Researcher: Which surface does this antibody Fv cover on its target, a MoaD/ThiS family protein from Myxococcia?

The target sequence is: MAVFVVPPALEAELGQDVVRSDAPDVASLLAEVRLRLSVERQALLERGALLVNGRSIHRLRGLDTPLAPEDQVWLVFPAAGG

The starting heavy and light chains are: VH: QVQLQESGPGLVKPSETLSLTCTVSGGSISSDFGYWGWIRQPPGKGLEWIGSIYYLGSTYYNPSLKSRVTISVDTSKNQFSLKMNSMTAADTAVYYCARKGQYAADGDYVGYPFNFDYWGQGTLVTVSS VL: QSALTQPPSVSGAPGQRVAISCTGSSATIGPENGVHWYQQLPRTAPKLLIYGNNQRPSGVPDRFSGSQSGTSASLVITGLQPEDEADYFCQSNTNFGRTAVFGTGTKVTVL

Here is the predicted structure of the unmutated complex.
Amino acid sequence: MAVFVVPPALEAELGQDVVRSDAPDVASLLAEVRLRLSVERQALLERGALLVNGRSIHRLRGLDTPLAPEDQVWLVFPAAGG
Amino acid sequence: QVQLQESGPGLVKPSETLSLTCTVSGGSISSDFGYWGWIRQPPGKGLEWIGSIYYLGSTYYNPSLKSRVTISVDTSKNQFSLKMNSMTAADTAVYYCARKGQYAADGDYVGYPFNFDYWGQGTLVTVSS
Amino acid sequence: QSALTQPPSVSGAPGQRVAISCTGSSATIGPENGVHWYQQLPRTAPKLLIYGNNQRPSGVPDRFSGSQSGTSASLVITGLQPEDEADYFCQSNTNFGRTAVFGTGTKVTVL
């Protein structure tokens, strides 16, 4: 199963620190996660950057990036620098 | 610009509880994007991460300290706090509060998050023997 | 959880190059666990110097650079200046970014 690493902002609504899924790609994983969130928190899925195993999906296949077992999908937000 | 300032007593008796507060200014503690942390440094020694808190209450602690540490947040005061029980001489250190950012992008860079980008000035806490 | 290992000290003359290693494990440094670096001038708080292995925040001179390979990272200072005399710490994260690990620290002395 692939692993969605839950950011702090989504932890309360998902009730988990990771979500394991058989989703075949990033888009499918996000659709699964979106169904479990309030409308307010769904907006965060679009504000963040997505990484697969530490690499931006923009340097991969975007939302169509395939997921292998134990791939880690991260949702990260701007905070670096002043 | 975000600024952090530690406050609390500089002297604690052995076996008692340390209580420190970090006041955040120039930004909101109620950020969806990161953690608020405590780090300490014994005189002449290295940095030790104590723990971090997300403003809605999720906490994470250094396993070696977690049995005696509590971190809390007061969003109405834009503050977060450290309590550390059972202080000993080994706990004498400068205590820093810091922001642990959930980094996403900076120009073209997207990747490795969670650096400590803003630090307080630090406050020396001495445990009297 | 063990700290990241750094040499206790390195030294160089003005204008020289020094390198500081930061050694971890697959749990602390790797493709999903980048390394950040901090400079601590005497009697001051640490300051972010390098983040994400090799990125410089605004205001950090380009004589500071970083890299990561395998389970180790390196900070390089070229054109060493007297004001670079400080303590340097690496840092990474564990538990999906929820915990942090600092290096043991390196004192840089300018001869």
């Amino acid at each position: 199963m692939a692993v969605f690493v839950v950011p702090p902002a989504l932890e309360a609504e998902l009730g988990q620190d990771v979500v394991r899924s058989d989703a075949p790609d990033v888009a499918s994983l996000l659709a699964e996660v979106r169904l479990r969130l309030s409308v307010e928190r769904q907006a965060l899925l679009e504000r963040g950057a997505l990484l697969v195993n530490g690499r931006s999906i923009h340097r991969l296949r975007g939302l169509d990036t395939p997921l292998a077992p134990e791939d880690q999908v991260w949702l990260v937000f701007p905070a670096a620098g002043g | 610009q975000v600024q952090l300032q530690e406050s609390g007593p500089g002297l604690v008796k052995p076996s008692e509880t340390l209580s420190l507060t970090c006041t955040v200014s120039g930004g909101s503690i109620s950020s969806d994007f990161g953690y608020w942390g405590w780090i300490r440094q014994p005189p002449g020694k290295g940095l030790e991460w104590i723990g971090s808190i997300y403003y809605l209450g999720s906490t994470y602690y250094n396993p070696s300290l977690k049995s005696r540490v509590t971190i809390s947040v007061d969003t109405s005061k834009n503050q977060f706090s450290l309590k550390m029980n059972s202080m000993t001489a080994a706990d004498t250190a400068v205590y820093y509060c810091a922001r642990k950012g959930q980094y996403a992008a900076d120009g073209d860079y997207v990747g490795y998050p969670f650096n400590f980008d803003y630090w307080g000035q630090g406050t020396l806490v001495t445990v009297s023997s | 959880q063990s700290a990241l290992t750094q040499p206790p000290s390195v030294s160089g003359a003005p204008g020289q190059r020094v390198a500081i290693s930061c050694t971890g494990s697959s749990a602390t440094i790797g493709p999903e666990n980048g390394v950040h670096w901090y400079q601590q001038l005497p009697r001051t708080a640490p300051k972010l110097l390098i983040y994400g292995n090799n990125q410089r925040p605004s205001g950090v001179p380009d004589r500071f650079s970083g890299s990561q390979s395998g389970t180790s990272a390196s900070l390089v200072i070229t054109g060493l200046q007297p004001e670079d005399e400080a303590d340097y710490f690496c840092q990474s994260n564990t538990n999906f970014g929820r915990t942090a690990v600092f290096g043991t620290g390196t004192k840089v002395t300018v001869l």

Modeller: It covers a largely hydrophobic face built from the target's first and last strands, extending to the short helix at Pro8, Ala9 and Glu11 and the helix carrying Arg41. Residues are numbered sequentially along each chain, with no antibody scheme. All structures and outcomes here are computed predictions, untested by experiment.

Researcher: Would changing heavy Tyr54 to Phe give me a better binder than the start?

Modeller: No, the prediction is an equivalent binder, so Tyr stays. In CDR-H2, either ring rests against the target's Pro8 and Ala9, which suggests the hydroxyl adds little.

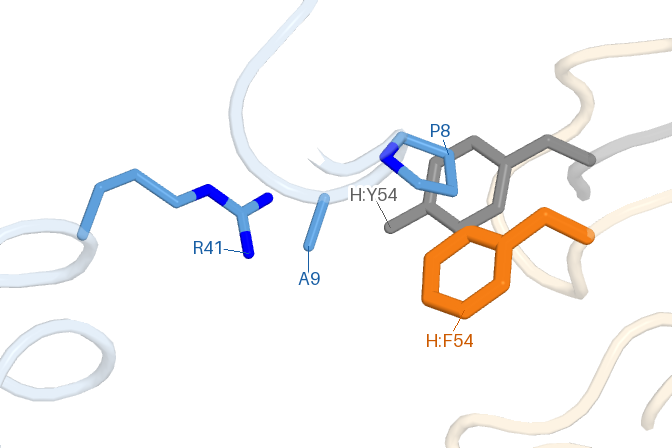
Heavy Tyr54 to Phe near target Pro8, Ala9 and Arg41, with the old side chain gray, the new one orange and target residues blue. Only one of the repeated predictions is pictured each time, with dashes for its possible hydrogen bonds; the text goes by what most predictions agree on, which may be fewer bonds.

Researcher: Does the heavy Tyr60 to Arg variant retain less predicted affinity than the running best?

Modeller: No, it retains about the same, and the change is not kept. This CDR-H2 tyrosine hydrogen bonds to the target's Glu11, whereas Arg forms salt bridges with Glu11 and Asp17. The charges match, but the cost of shedding water may cancel the gain.

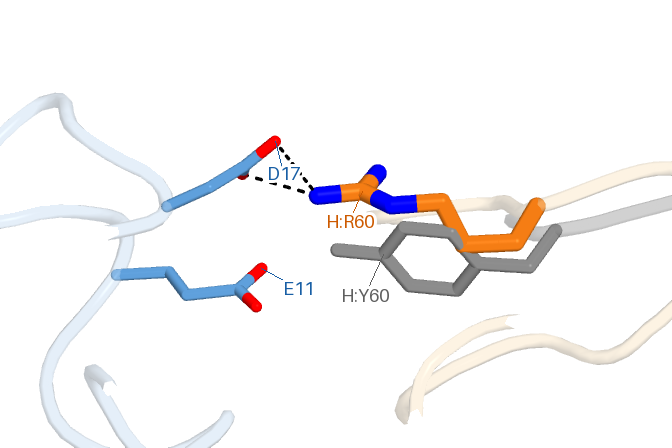
Heavy Tyr60 to Arg, with target Glu11 and Asp17.

Researcher: If I introduce heavy Phe33 to Pro with heavy Tyr54 to Lys, does binding go down?

Modeller: Yes, predicted binding drops, and both are discarded. Phe33, in CDR-H1, lies against the target's Leu44, Arg47 and Phe77, and Tyr54 covers Pro8 and Ala9. The variant cannot be placed reliably, so its contacts are unknown. Losing the rings is a plausible cause, but neither change can be singled out.

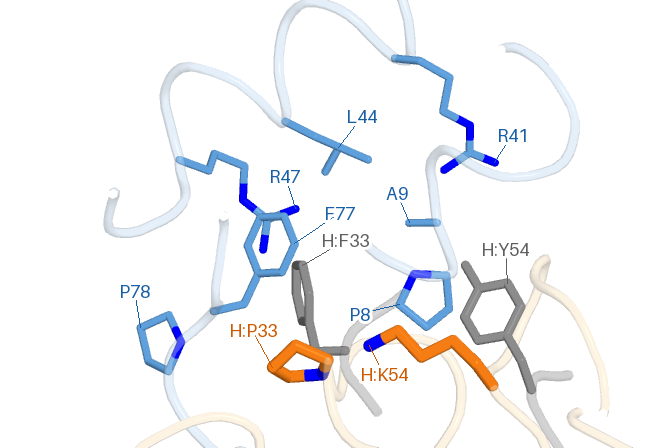
Heavy Phe33 to Pro and Tyr54 to Lys, with target Pro8, Ala9, Leu44, Arg47 and Phe77.

Researcher: Would ordering heavy Phe114 to Tyr with light Phe96 to Tyr get me a better binder?

Modeller: Yes, a far better one by prediction, and it becomes the running best. Heavy 114, in CDR-H3, still meets the target's Trp74, and light 96, in CDR-L3, still meets Val5, Val18 and Gln72. Elsewhere, heavy Phe33 loses touch with Leu44. Those contacts don't explain so large a gain, and the credit belongs to the pair.

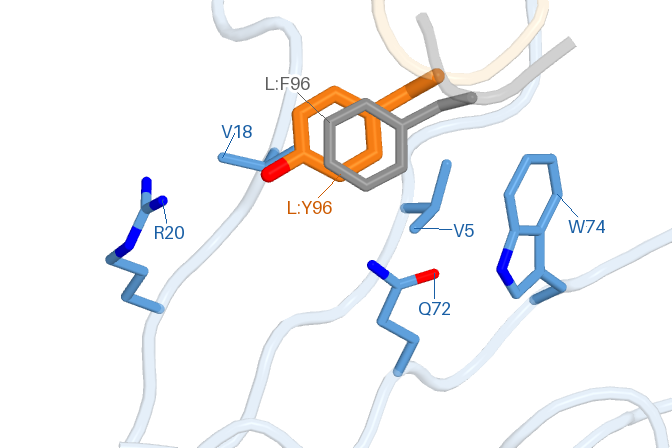
Light Phe96 to Tyr, with target Val5, Val18, Gln72 and Trp74.

Researcher: With heavy Ser58 to Phe and heavy Pro113 to Tyr, is less affinity retained?

Modeller: Yes, far less is predicted, so neither is kept. In the running best, Ser58 of CDR-H2 hydrogen bonds to the target's Glu11, while Pro113 of CDR-H3 fits against Trp74 and Val76. No dependable arrangement emerges for the variant. Either large ring might crowd the interface, and losing proline might also reshape the loop.

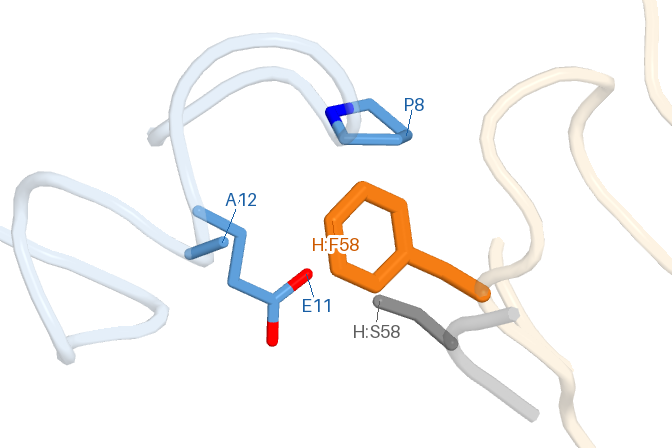
Heavy Ser58 to Phe, with target Pro8, Glu11 and Ala12.

Researcher: So if I change light Glu32 to Asn, does binding go down?

Modeller: No, it goes up in the prediction, making this the running best. In CDR-L1, Glu simply leans on the target's Gln72. Asn keeps that contact, nestles against Asn53 and hydrogen bonds to Asn53 and Trp74, although heavy Gln102 loses Val76. A short amide that both donates and accepts hydrogen bonds seems to suit this polar edge.

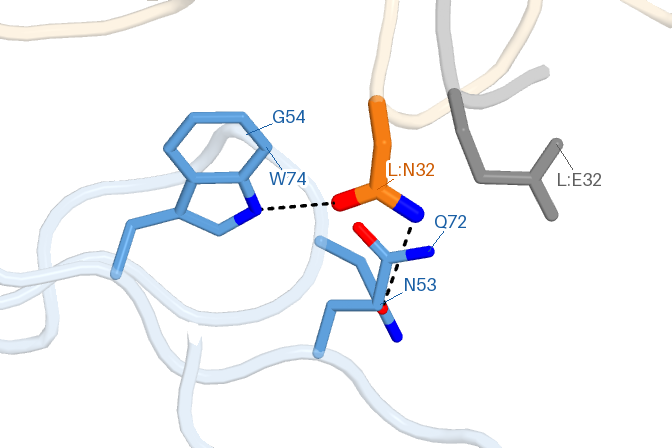
Light Glu32 to Asn, with target Asn53, Gly54, Gln72 and Trp74.

Researcher: Would heavy Tyr35 to Val plus heavy Tyr103 to Met make a better binder?

Modeller: No, the modelled binder is equivalent, and the pair is set aside. Val preserves the CDR-H1 contact with the target's Pro8. In CDR-H3, Tyr103 only grazes Gly81, and Met only grazes Phe77 and Pro78. Light Pro31 gains contact with Asn53 while heavy Ser58 loses its bond to Glu11, so small effects may balance.

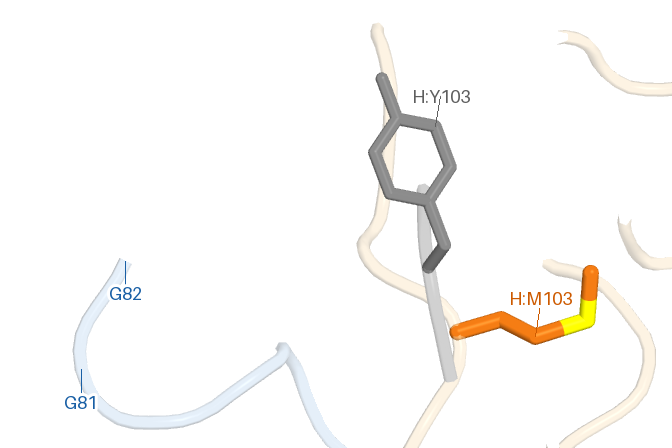
Heavy Tyr103 to Met, with target Gly81 and Gly82.

Researcher: Does the variant with heavy Tyr60 to Ile and heavy Arg99 to His hold less affinity?

Modeller: No, computed affinity is about the same, and the running best stands. Ile gives up the hydrogen bond to the target's Glu11, and His loses the faint CDR-H3 contact with Ala79 and Ala80. Neither new residue holds a steady contact. Heavy Phe33 now reaches Arg47 and heavy Gln102 reaches Val76, so the lost contacts appear minor or replaceable.

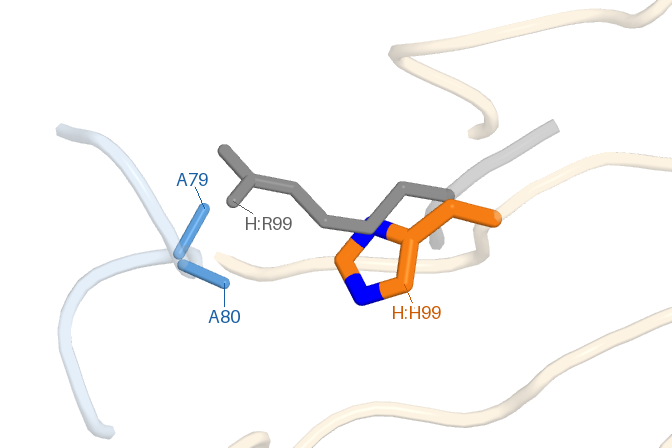
Heavy Arg99 to His, with target Ala79 and Ala80.

Researcher: If I introduce light Asn32 to Ser, does binding fall?

Modeller: Yes, it is predicted to drop, so Asn stays. Ser touches and hydrogen bonds to the target's Gln72, but the bonds to Asn53 and Trp74 disappear. It is probably too short to bridge those partners.

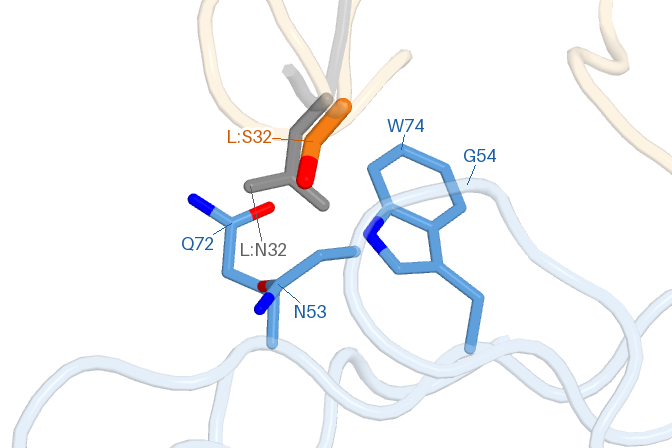
Light Asn32 to Ser, with target Asn53, Gln72 and Trp74.

Researcher: Would ordering heavy Tyr103 to Asn improve on what I have now?

Modeller: No, expect an equivalent binder, so Tyr remains. A glancing contact with the target's Gly81 gives way to equally faint ones with Phe77 and Ala79. Heavy Phe33 picks up Arg47 and heavy Gln102 picks up Phe77, without apparent benefit. Position 103 seems too peripheral to matter much.

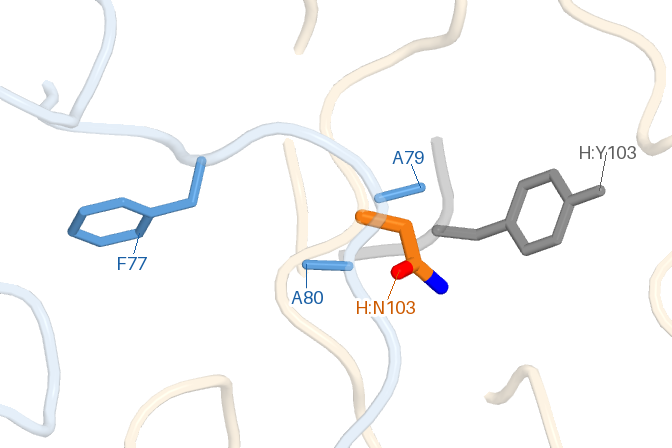
Heavy Tyr103 to Asn, with the old binder laid onto the new pose, near target Phe77, Ala79 and Ala80.

Researcher: Does the heavy Tyr54 to Gly variant retain less affinity than the running best?

Modeller: Yes, less by prediction, and it is dropped. Gly has no side chain to cover the target's Pro8 and Ala9. Heavy Tyr55 takes up Ala9, heavy Tyr35 hydrogen bonds to Glu11 and heavy Gln102 meets Val76, but these apparently cannot replace the ring.

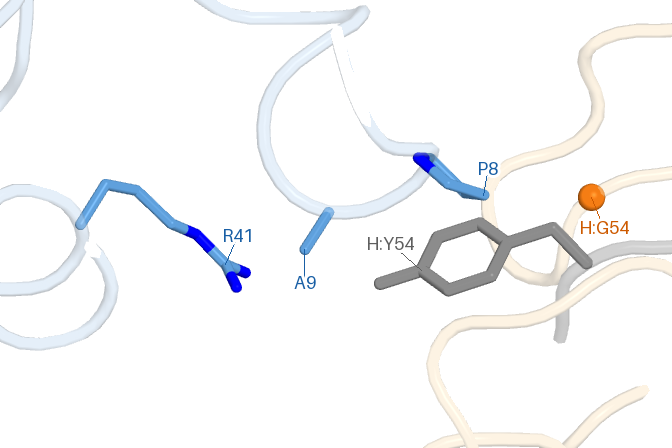
Heavy Tyr54 to Gly, with target Pro8, Ala9 and Arg41.

Researcher: And if I change light Tyr96 to Ala, does binding go down?

Modeller: Yes, modelled binding drops sharply, so Tyr stays. The ring spans the target's Val5, Val18 and Gln72, whereas Ala merely brushes Val5 and Trp74. Heavy Tyr114 gains Pro8, and heavy Ser58 loses its bond to Glu11. A methyl group likely leaves too much of this hydrophobic patch uncovered.

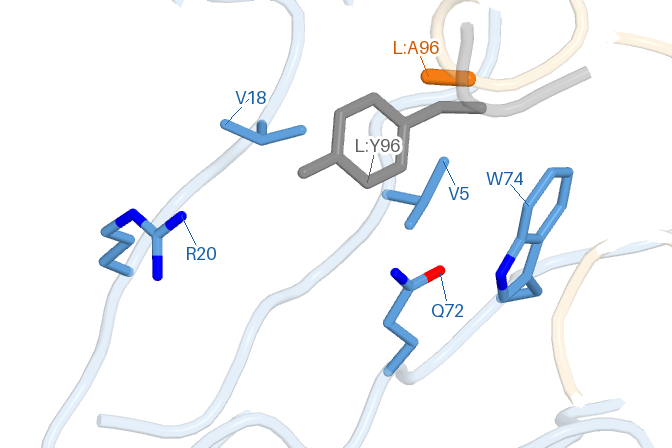
Light Tyr96 to Ala, with target Val5, Val18, Gln72 and Trp74.

Researcher: Would light Asn32 to Tyr give me a better binder?

Modeller: No, a worse one is predicted, and Asn is retained. Tyr still lies against the target's Asn53 and Gln72 but lacks the hydrogen bonds to Asn53 and Trp74. Glu and Ser lack them too, suggesting that these particular bonds matter more than bulk.

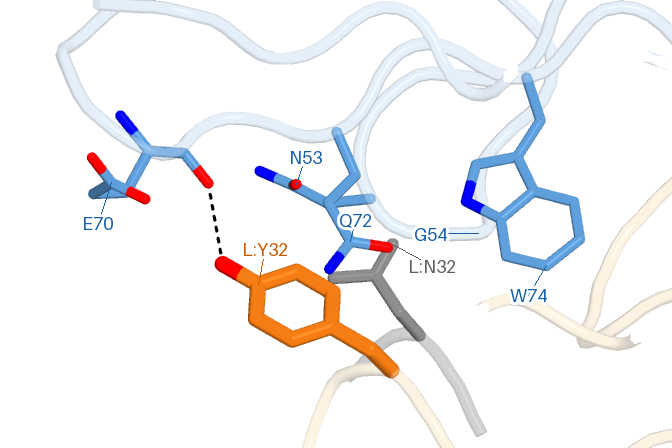
Light Asn32 to Tyr, with target Asn53, Gln72 and Trp74.

Researcher: With heavy Tyr54 to Val and heavy Tyr103 to Leu, does less affinity remain?

Modeller: Yes, the computed affinity is lower, and neither carries forward. Val keeps the target's Pro8 but misses Ala9, while Leu skims Ala79 instead of Gly81. Light Pro31 gains Asn53 and light Tyr96 gains Val3. Given the other results at these positions, Val54 is the likelier cause, though this variant doesn't isolate it.

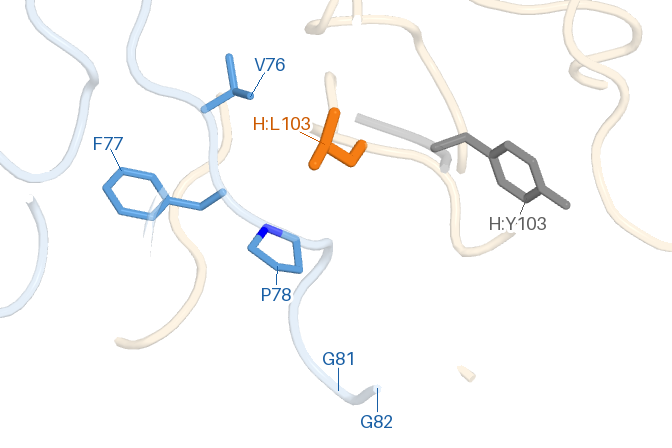
Heavy Tyr103 to Leu, with target Phe77, Pro78 and Gly81.

Researcher: If I introduce heavy Tyr54 to Thr, does binding go down?

Modeller: Yes, it drops in the prediction, so Tyr stays. Like Val, Thr reaches the target's Pro8 but not Ala9. Heavy Tyr55 meets Ala9 and heavy Gln102 meets Val76, without making up the loss. Since Phe is the only replacement that holds level, a broad ring appears to be what counts.

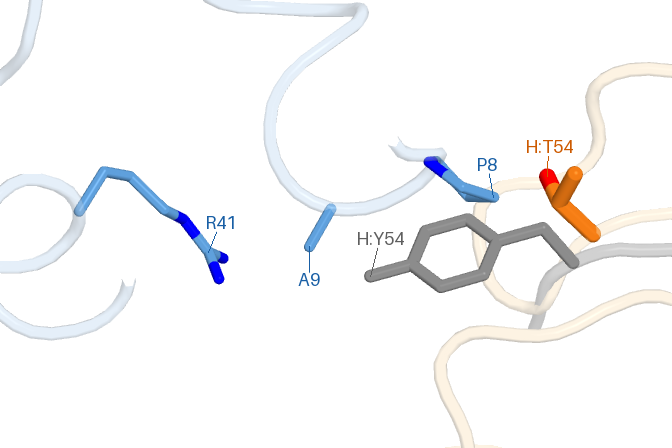
Heavy Tyr54 to Thr, with target Pro8, Ala9 and Arg41.

Researcher: Would ordering heavy Asp108 to Glu give me a better binder?

Modeller: No, the predicted binder is equivalent, and Asp remains. This CDR-H3 residue lies only just within reach of the target's Arg59, and Glu makes no lasting contact. The longer acid finds no salt bridge, so little seems gained or lost.

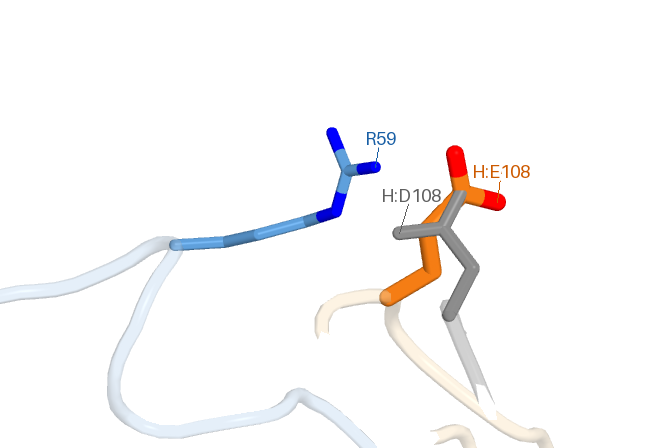
Heavy Asp108 to Glu, with target Arg59.

Researcher: Which design comes out best overall?

Modeller: The one carrying heavy Phe114 to Tyr, light Phe96 to Tyr and light Glu32 to Asn. It is predicted to bind far better than the start, with moderate confidence in the modelled interface.

Its sequences are: VH: QVQLQESGPGLVKPSETLSLTCTVSGGSISSDFGYWGWIRQPPGKGLEWIGSIYYLGSTYYNPSLKSRVTISVDTSKNQFSLKMNSMTAADTAVYYCARKGQYAADGDYVGYPYNFDYWGQGTLVTVSS VL: QSALTQPPSVSGAPGQRVAISCTGSSATIGPNNGVHWYQQLPRTAPKLLIYGNNQRPSGVPDRFSGSQSGTSASLVITGLQPEDEADYFCQSNTNYGRTAVFGTGTKVTVL

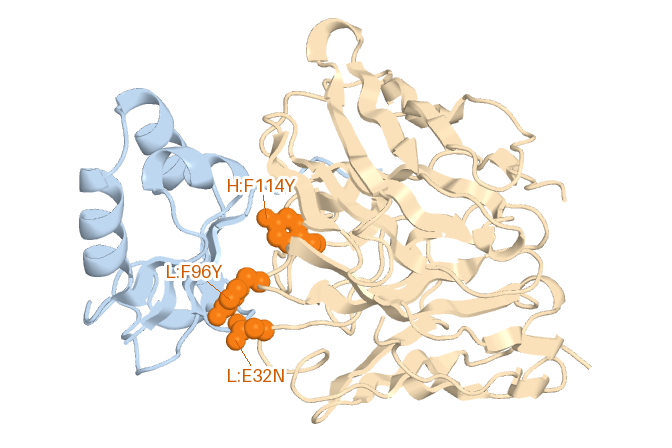
The whole final complex, with the target pale blue, the binder pale orange and side chains that differ from the start as orange spheres.

Researcher: So what does this target want from a binder?

Modeller: The predictions favor aromatic rings over its hydrophobic patches: Tyr or Phe at heavy 54 across target Pro8 and Ala9, and the pairing of light Tyr96 on Val5 and Val18 with heavy Tyr114 on Trp74. At the polar edge, they favor Asn at light 32, hydrogen bonding to target Asn53 and Trp74.

The final model also has heavy Asp32 paired with target Arg41 and light Arg98 with Glu11, though no variant tests either. Heavy 60, 103 and 108 look tolerant, with no predicted gain from the changes tried.

The predictions argue against small side chains at heavy 54 or light 96, and against Glu, Ser or Tyr at light 32. They also disfavor combining heavy Pro33 with Lys54, or placing large rings at both heavy 58 and 113, where the compact Ser and Pro already meet the target.